# Side-chain swaps in a minibinder against a phage tail tubular protein

The target is the tail tubular protein of an uncultured Caudovirales phage.

Target sequence: MAYQTMTAATLRSTVRDITDLDTEDLSDSLLNLYIRDGYYRILDLEQRWTFLETSFTFATVANQRAYTIANLTADPIASVVSITDATGVGKRLEMVGYDTLEETYLGTYDTSGDPLFYAVWQGKIHLFPKPSNVRTLTARGYREPIDWATTGGAVDASSNLHFALVYYACSRIFQGLEDAAMSEVYKRAFDEGVQLARANITKPTSHAYTIVSAGRTKGRPTFNGWTATLGRNFDWSQY

Starting binder sequence: SHYDAGMTDEEVFRISRRMYRRLQERYPQEKQAAKLIAKFRRIAAARAADPGSPEVALAMRRLYRQMLRLLYRLDRKHQ

Co-folded model of the target and the binder:
Amino acid sequence: MAYQTMTAATLRSTVRDITDLDTEDLSDSLLNLYIRDGYYRILDLEQRWTFLETSFTFATVANQRAYTIANLTADPIASVVSITDATGVGKRLEMVGYDTLEETYLGTYDTSGDPLFYAVWQGKIHLFPKPSNVRTLTARGYREPIDWATTGGAVDASSNLHFALVYYACSRIFQGLEDAAMSEVYKRAFDEGVQLARANITKPTSHAYTIVSAGRTKGRPTFNGWTATLGRNFDWSQY
Amino acid sequence: SHYDAGMTDEEVFRISRRMYRRLQERYPQEKQAAKLIAKFRRIAAARAADPGSPEVALAMRRLYRQMLRLLYRLDRKHQ
């Protein structure tokens, strides 16, 4: 059984049922603004909401270093968390700062091979080494939220946040009606709903380095010393 | 759940009219009371023009609850 999907219209009717306000009392336009304000307050509390998780897969082009993200996926991408080379057995590329990658270009210019590192800069994924052939890469990250409040579509948030939006609008409405007691009731209900939803955010796995890095951590090469072997950090750190 | 649960439309109207008169008598200077007074007059006129309208009946029940909440708050504030 699928969860009930709420829309901007459903949220408005719920708020009106609680407050007993019709469109003469409070326009749909202003009610939408209250709901939208609550949504952006929720978004501002976390950068890694589960409902914004996204991924996309793309093919590299031989001898091409940089890939414009907007050409690779329809989703507007807010951040890239990881890239995995899905060709063959698969391996994860190491994220580096663009400054570090730029220094490598100067030192080992025009190196080609299987990509091992990436940087995200100016809306592009930059690979090093540049691909010598076609590779299938999968990027994971977070997308920008959809403007559902304007378009009238399904709420772009997990279902456990839908009533938090209702309570936020109710709090704003009772504030405007000079009913501070009811406004505070709904403000607390909003805060509680958001706090519970934040508690449900999946935490990253914390055990990989402990198992992989047992006893070996010295002798790290610098990034300039060719970091192809650093794709297996536990091997490097063992030295 | 609603304050009007179990009431007929006629009971809702009768009590709404009583609350309208109380707002008019006791709190005519309150901004929100003036709004609900004007709204009662419009819905009552619509009720007279179309007594069987489900839309008008629903509007009166919403107004009933608005007036009840306002009177409760204003009576406490001014006692």

However plausible they look, all structures and binding effects here are computed, not measured.

## Step 1: R73K

Binder R73, on helix 3, hydrogen-bonds to the backbone of target L177 and E178 and rests against E178 and D179. The R73K variant shows poorer predicted binding, so the starting design remains the baseline.

The variant cannot be placed reliably on the target. Lysine keeps the charge, which suggests that arginine's reach and multiple hydrogen-bond donors matter here.

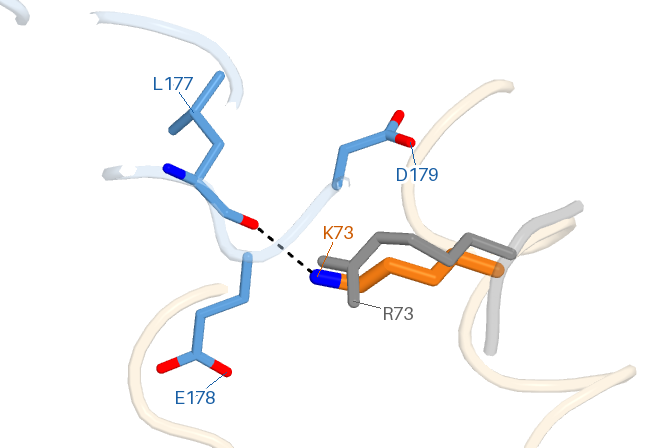
R73K beside target L177, E178 and D179, with the old side chain gray, the new one orange and target residues blue. Each close-up shows one of several predicted models, with close polar atoms joined by dashes; the text follows the consensus of the predictions, so the two can differ.

## Step 2: R73P

The same arginine, bonded to the target backbone at L177 and E178, becomes proline. With R73P in place, the binder is predicted to bind worse, and the swap is dropped.

Again no dependable pose emerges. Proline cannot donate those hydrogen bonds and may also distort helix 3.

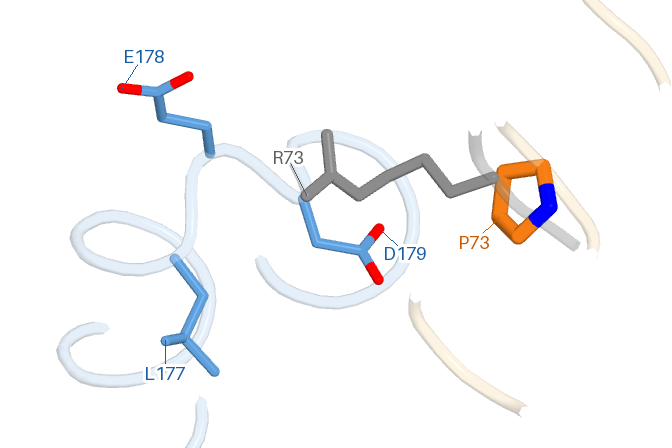
R73P laid onto the baseline pose, near target L177, E178 and D179.

## Step 3: R42K

Binder R42, on helix 2, forms a salt bridge with target E24. If R42K is introduced, the prediction is essentially no change in binding, and the baseline keeps arginine.

Lysine preserves the bridge and lies against E24, so either positive side chain seems to serve.

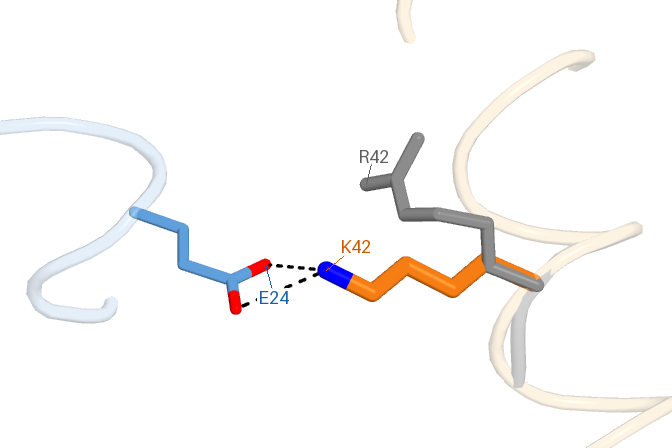
R42K and target E24, with the old binder laid onto the new pose.

## Step 4: Y3P

Binder Y3, in the N-terminal loop, has no stable contact with the target. Y3P appears to boost modelled binding and joins the baseline.

Proline settles against target W226, and the binder shifts position. Its compact ring probably suits the flat tryptophan face, and it may stiffen the loop too.

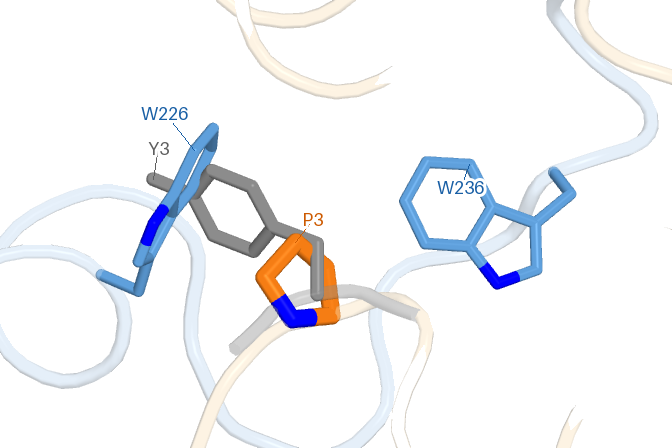
Y3P near target W226 and W236, with the old binder laid onto the new pose.

## Step 5: L68G

Binder L68, on helix 3, nestles among target W226, L230 and W236. The L68G variant shows roughly unchanged predicted binding, and leucine stays.

Glycine only grazes target F234 and W236. Binder M19 gains contact with target Y239, while binder R69 trades target F174 for L230. These adjustments may offset the missing side chain.

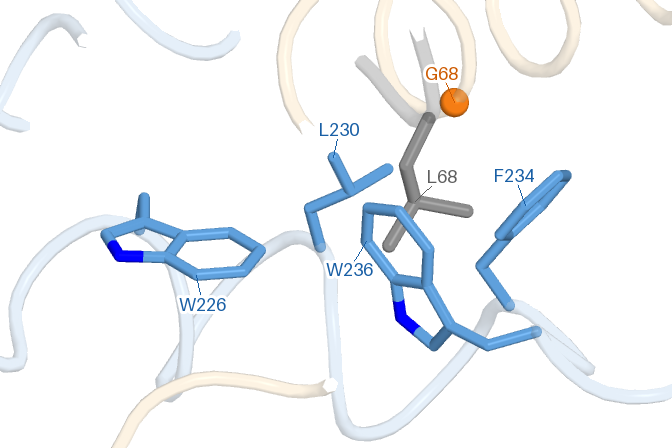
L68G among target W226, L230, F234 and W236.

## Step 6: R69G

Binder R69, on helix 3, forms a salt bridge with target D20, hydrogen-bonds to the T19 backbone and lies against F174, M182 and W226. With R69G in place, the binder is expected to bind far worse, so the baseline stands.

No trustworthy pose results. The likely reason is that glycine gives up charge pairing, hydrogen bonding and nonpolar packing all at once.

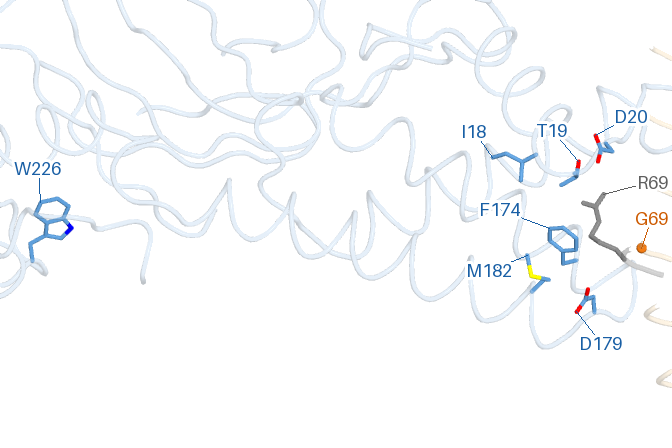
R69G with target T19, D20, F174, M182 and W226.

## Step 7: L71R

Binder L71, on helix 3, just brushes target Y239. If L71R is introduced, predicted binding is impaired, and the swap is set aside.

Arginine finds no lasting partner and the pose moves. Binder Q32 loses its hydrogen bond to the target L177 backbone, while binder K39 gains packing against target D25. The cost may come from this repositioning.

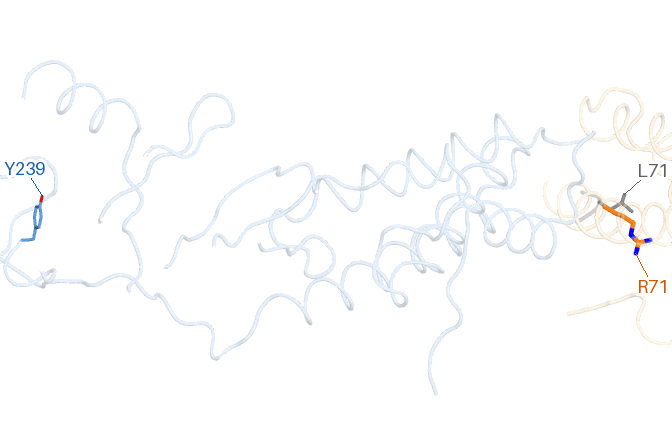
L71R beside target Y239.

## Step 8: Q32K and D75A

Binder Q32, on helix 2, touches target L177 and hydrogen-bonds to its backbone, while binder D75, on helix 3, leans on target Y239. Together, Q32K and D75A appear to compromise modelled binding severely, and neither is kept.

The variant's placement is uncertain. Losing either contact could be responsible, and the pair does not separate them.

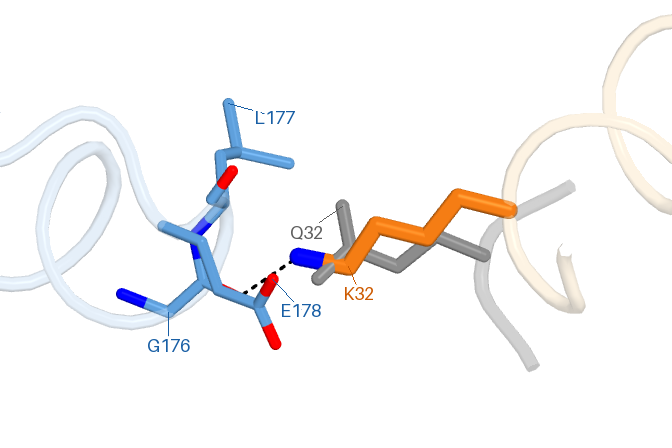
Q32K near target G176, L177 and E178.

## Step 9: R42E

This swap reverses the charge of binder R42, the salt-bridge partner of target E24. The R42E variant shows far poorer predicted binding and is discarded.

It has no reliable pose. Since lysine is tolerated here, glutamate probably fails by turning attraction to E24 into repulsion.

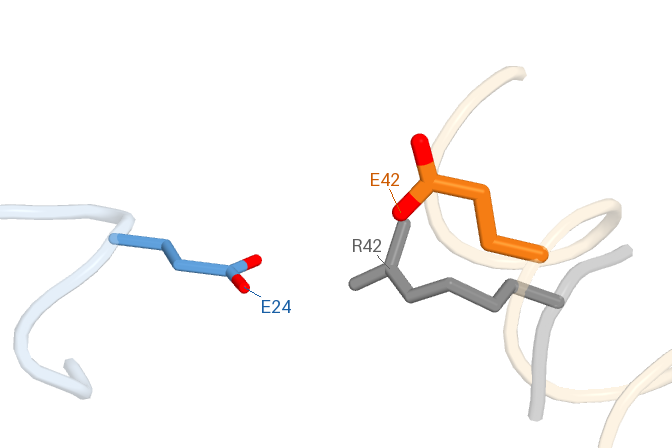
R42E beside target E24.

## Step 10: H2R and Y64F

Binder H2, in the N-terminal loop, only skims target D17 and W226, and binder Y64, on helix 3, rests on target W236. With H2R and Y64F in place, the binder is predicted to bind better, and both enter the baseline.

R2 hydrogen-bonds to the target D17 backbone, and F64 keeps the W236 contact without a hydroxyl. Binder M7 and L68 gain contacts with target W236 and Y239, respectively, although binder R62 loses its bridge to D17. The new bond and extra packing may both help, but neither swap can be credited alone.

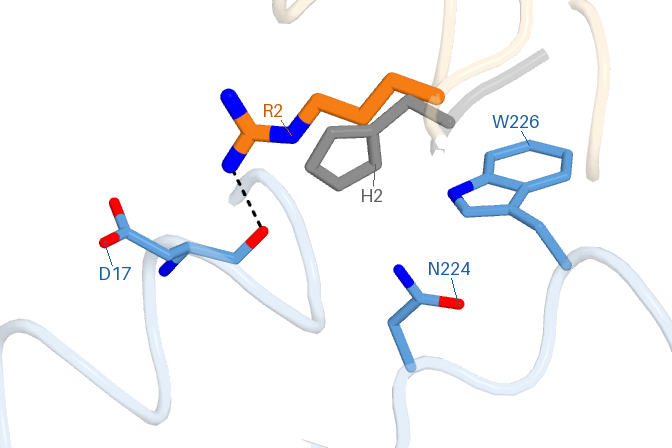
H2R near target D17, N224 and W226.

## Step 11: Q66D and L71K

On helix 3, binder Q66 lies against target D20 and hydrogen-bonds to D25, while binder L71 now rests on target Y239. If Q66D and L71K are introduced, the prediction is a large loss of binding, so the baseline is unchanged.

No convincing pose is found. Aspartate may be repelled by the target's two carboxylates, and lysine may disturb the Y239 contact, but their shares are unknown.

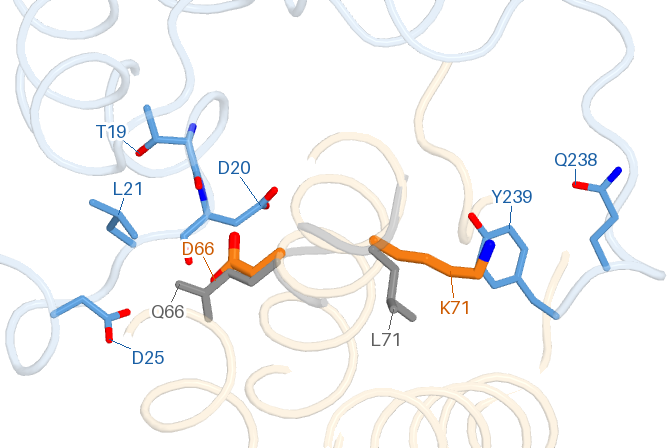
Q66D and L71K laid onto the baseline pose, with target D20, D25 and Y239.

## Step 12: R69W

Binder R69 now hydrogen-bonds to the backbone of target I18 and T19, pairs with D20 and contacts F174 and W226. R69W appears to weaken computed binding greatly, and arginine is retained.

Tryptophan hydrogen-bonds to target D179 and presses against D179, M182, W226, T229 and L230. Binder F64, R65 and L68 each lose an aromatic partner on the target. Bulk apparently cannot replace arginine's salt bridge and backbone bonds.

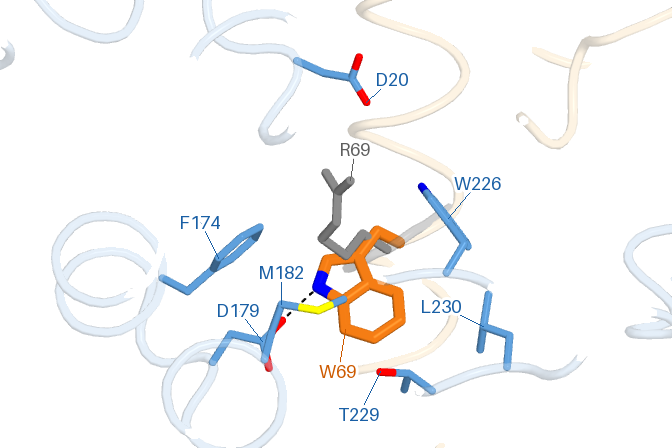
R69W among target D20, F174, D179, M182, W226, T229 and L230.

## Step 13: R18M and R73A

Binder R18, on helix 1, touches target Y239 and hydrogen-bonds to its backbone, while binder R73 holds the target's L177 to D179 segment. The variant with R18M and A in place of R73 shows much poorer predicted binding, and both swaps are dropped.

M18 has no consistent contact, and A73 scarcely reaches target E178. The pose shifts, taking binder P3 and M7 off their tryptophan partners, and new salt bridges from binder R62 and K77 do not appear to compensate. The earlier swaps at position 73 make R73A a suspect, though R18M may contribute.

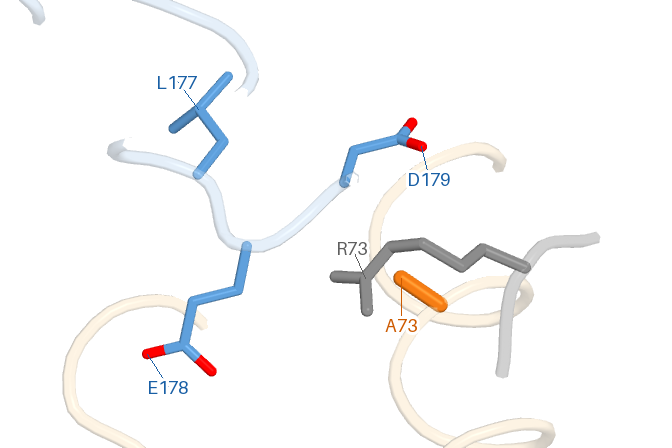
R73A beside target L177, E178 and D179.

## Step 14: K39R

Binder K39, on helix 2, forms salt bridges with target D22 and D25. With K39R in place, the binder is expected to bind worse, so lysine stays.

Arginine pairs with target E24 and D25 instead, and binder I15 and Q66 gain contacts. Losing D22 may matter, but the contacts do not clearly explain the decline.

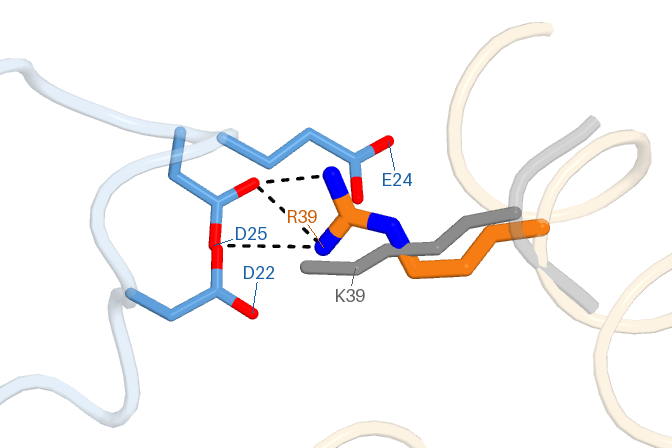
K39R with target D22, E24 and D25.

## Step 15: P3I

Binder P3 now sits against both target W226 and W236. If P3I is introduced, predicted binding declines, and the baseline keeps proline.

Isoleucine touches both tryptophans, but binder M7 loses target W236, binder R65 loses target W226, and binder R69 loses its bond to the target I18 backbone. Proline's advantage over both tyrosine and isoleucine may therefore lie in how it shapes the loop.

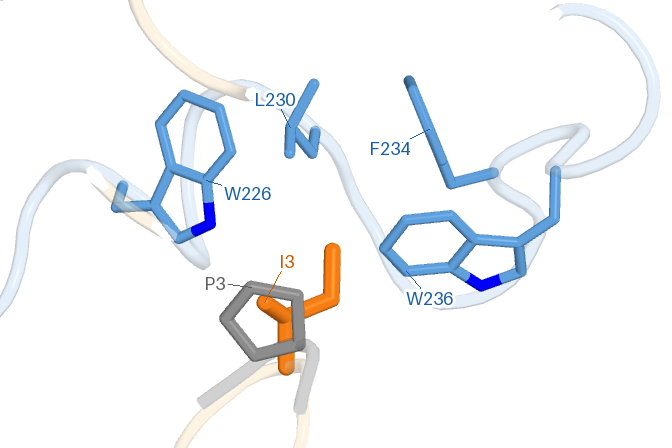
P3I near target W226, L230, F234 and W236.

## Step 16: Q66R

Binder Q66 contacts target D20 and offers D25 an uncharged hydrogen-bond partner. Q66R appears to strengthen modelled binding and is carried into the baseline.

Arginine forms a salt bridge with target D25 and lies along D20 and L21. Binder K39 adds a bridge to target E24, while binder R69 loses its bond to the target T19 backbone. A long, positive side chain plausibly suits this acidic loop, consistent with the poor showing of the pair containing Q66D.

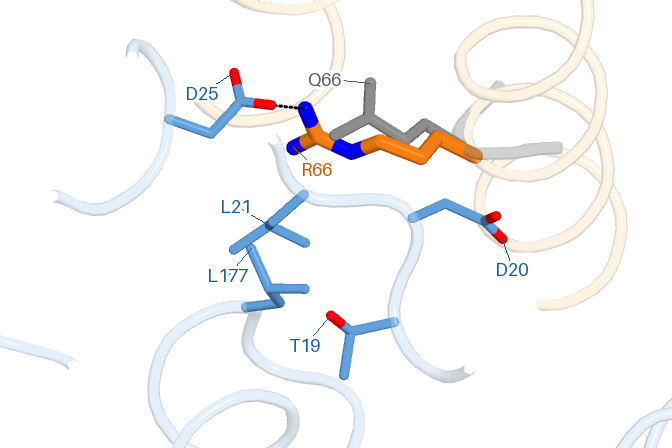
Q66R with target D20, L21 and D25.

## Step 17: R69N

In this baseline, binder R69 bonds to the target I18 backbone, bridges to D20 and touches F174 and W226. The R69N variant shows far poorer predicted binding and is not adopted.

Asparagine makes only a hydrogen bond to target D179. The binder moves, its P3 leaves both target tryptophans, and its R18 loses the backbone bond to target Y239. Like glycine and tryptophan, asparagine lacks the combination of reach and positive charge that this site seems to need.

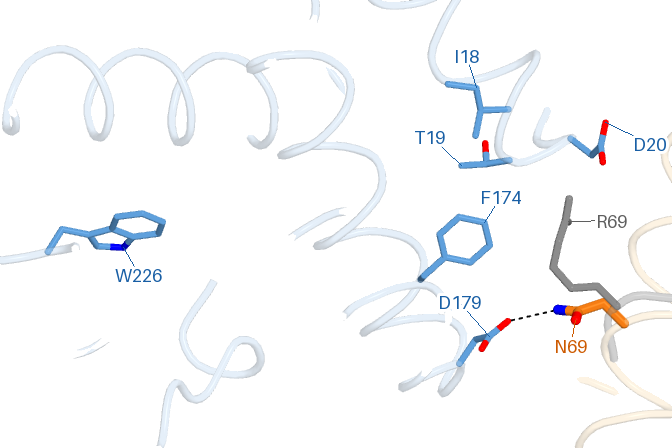
R69N with target I18, D20, F174, D179 and W226.

## The resulting design: H2R, Y3P, Y64F and Q66R

The best design in the series is the baseline from step 16. It ranks far above the start in predicted binding, and its interface is modelled with confidence.

Final binder sequence: SRPDAGMTDEEVFRISRRMYRRLQERYPQEKQAAKLIAKFRRIAAARAADPGSPEVALAMRRLFRRMLRLLYRLDRKHQ

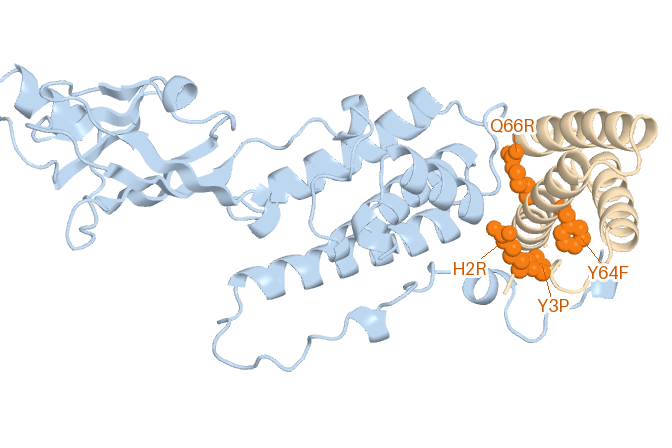
The whole final complex, with the target pale blue, the binder pale orange and the side chains that differ from the start as orange spheres.

## What this target wants from a binder

The predictions favor positive side chains facing the target's acidic stretch of D17, D20, D22, E24 and D25. Binder K39, R42, R62, R65, R66 and R69 supply them. Position 42 accepts lysine or arginine, position 39 prefers lysine, and position 66 does better with arginine than glutamine.

Binder positions 69 and 73 favor arginine over every alternative tried, probably because it combines charge, packing and hydrogen bonds to the target backbone. At 73, even lysine falls short.

The target's nonpolar patch of W226, L230, F234 and W236 is met by binder P3, M7, F64, L68 and Y72. Proline is preferred at 3, position 68 tolerates glycine, and R2 and F64 are supported only as a pair.

The predictions argue against placing acidic residues opposite the acidic loop, replacing binder R69 or R73, or putting a positive charge at binder position 71, where leucine rests on target Y239.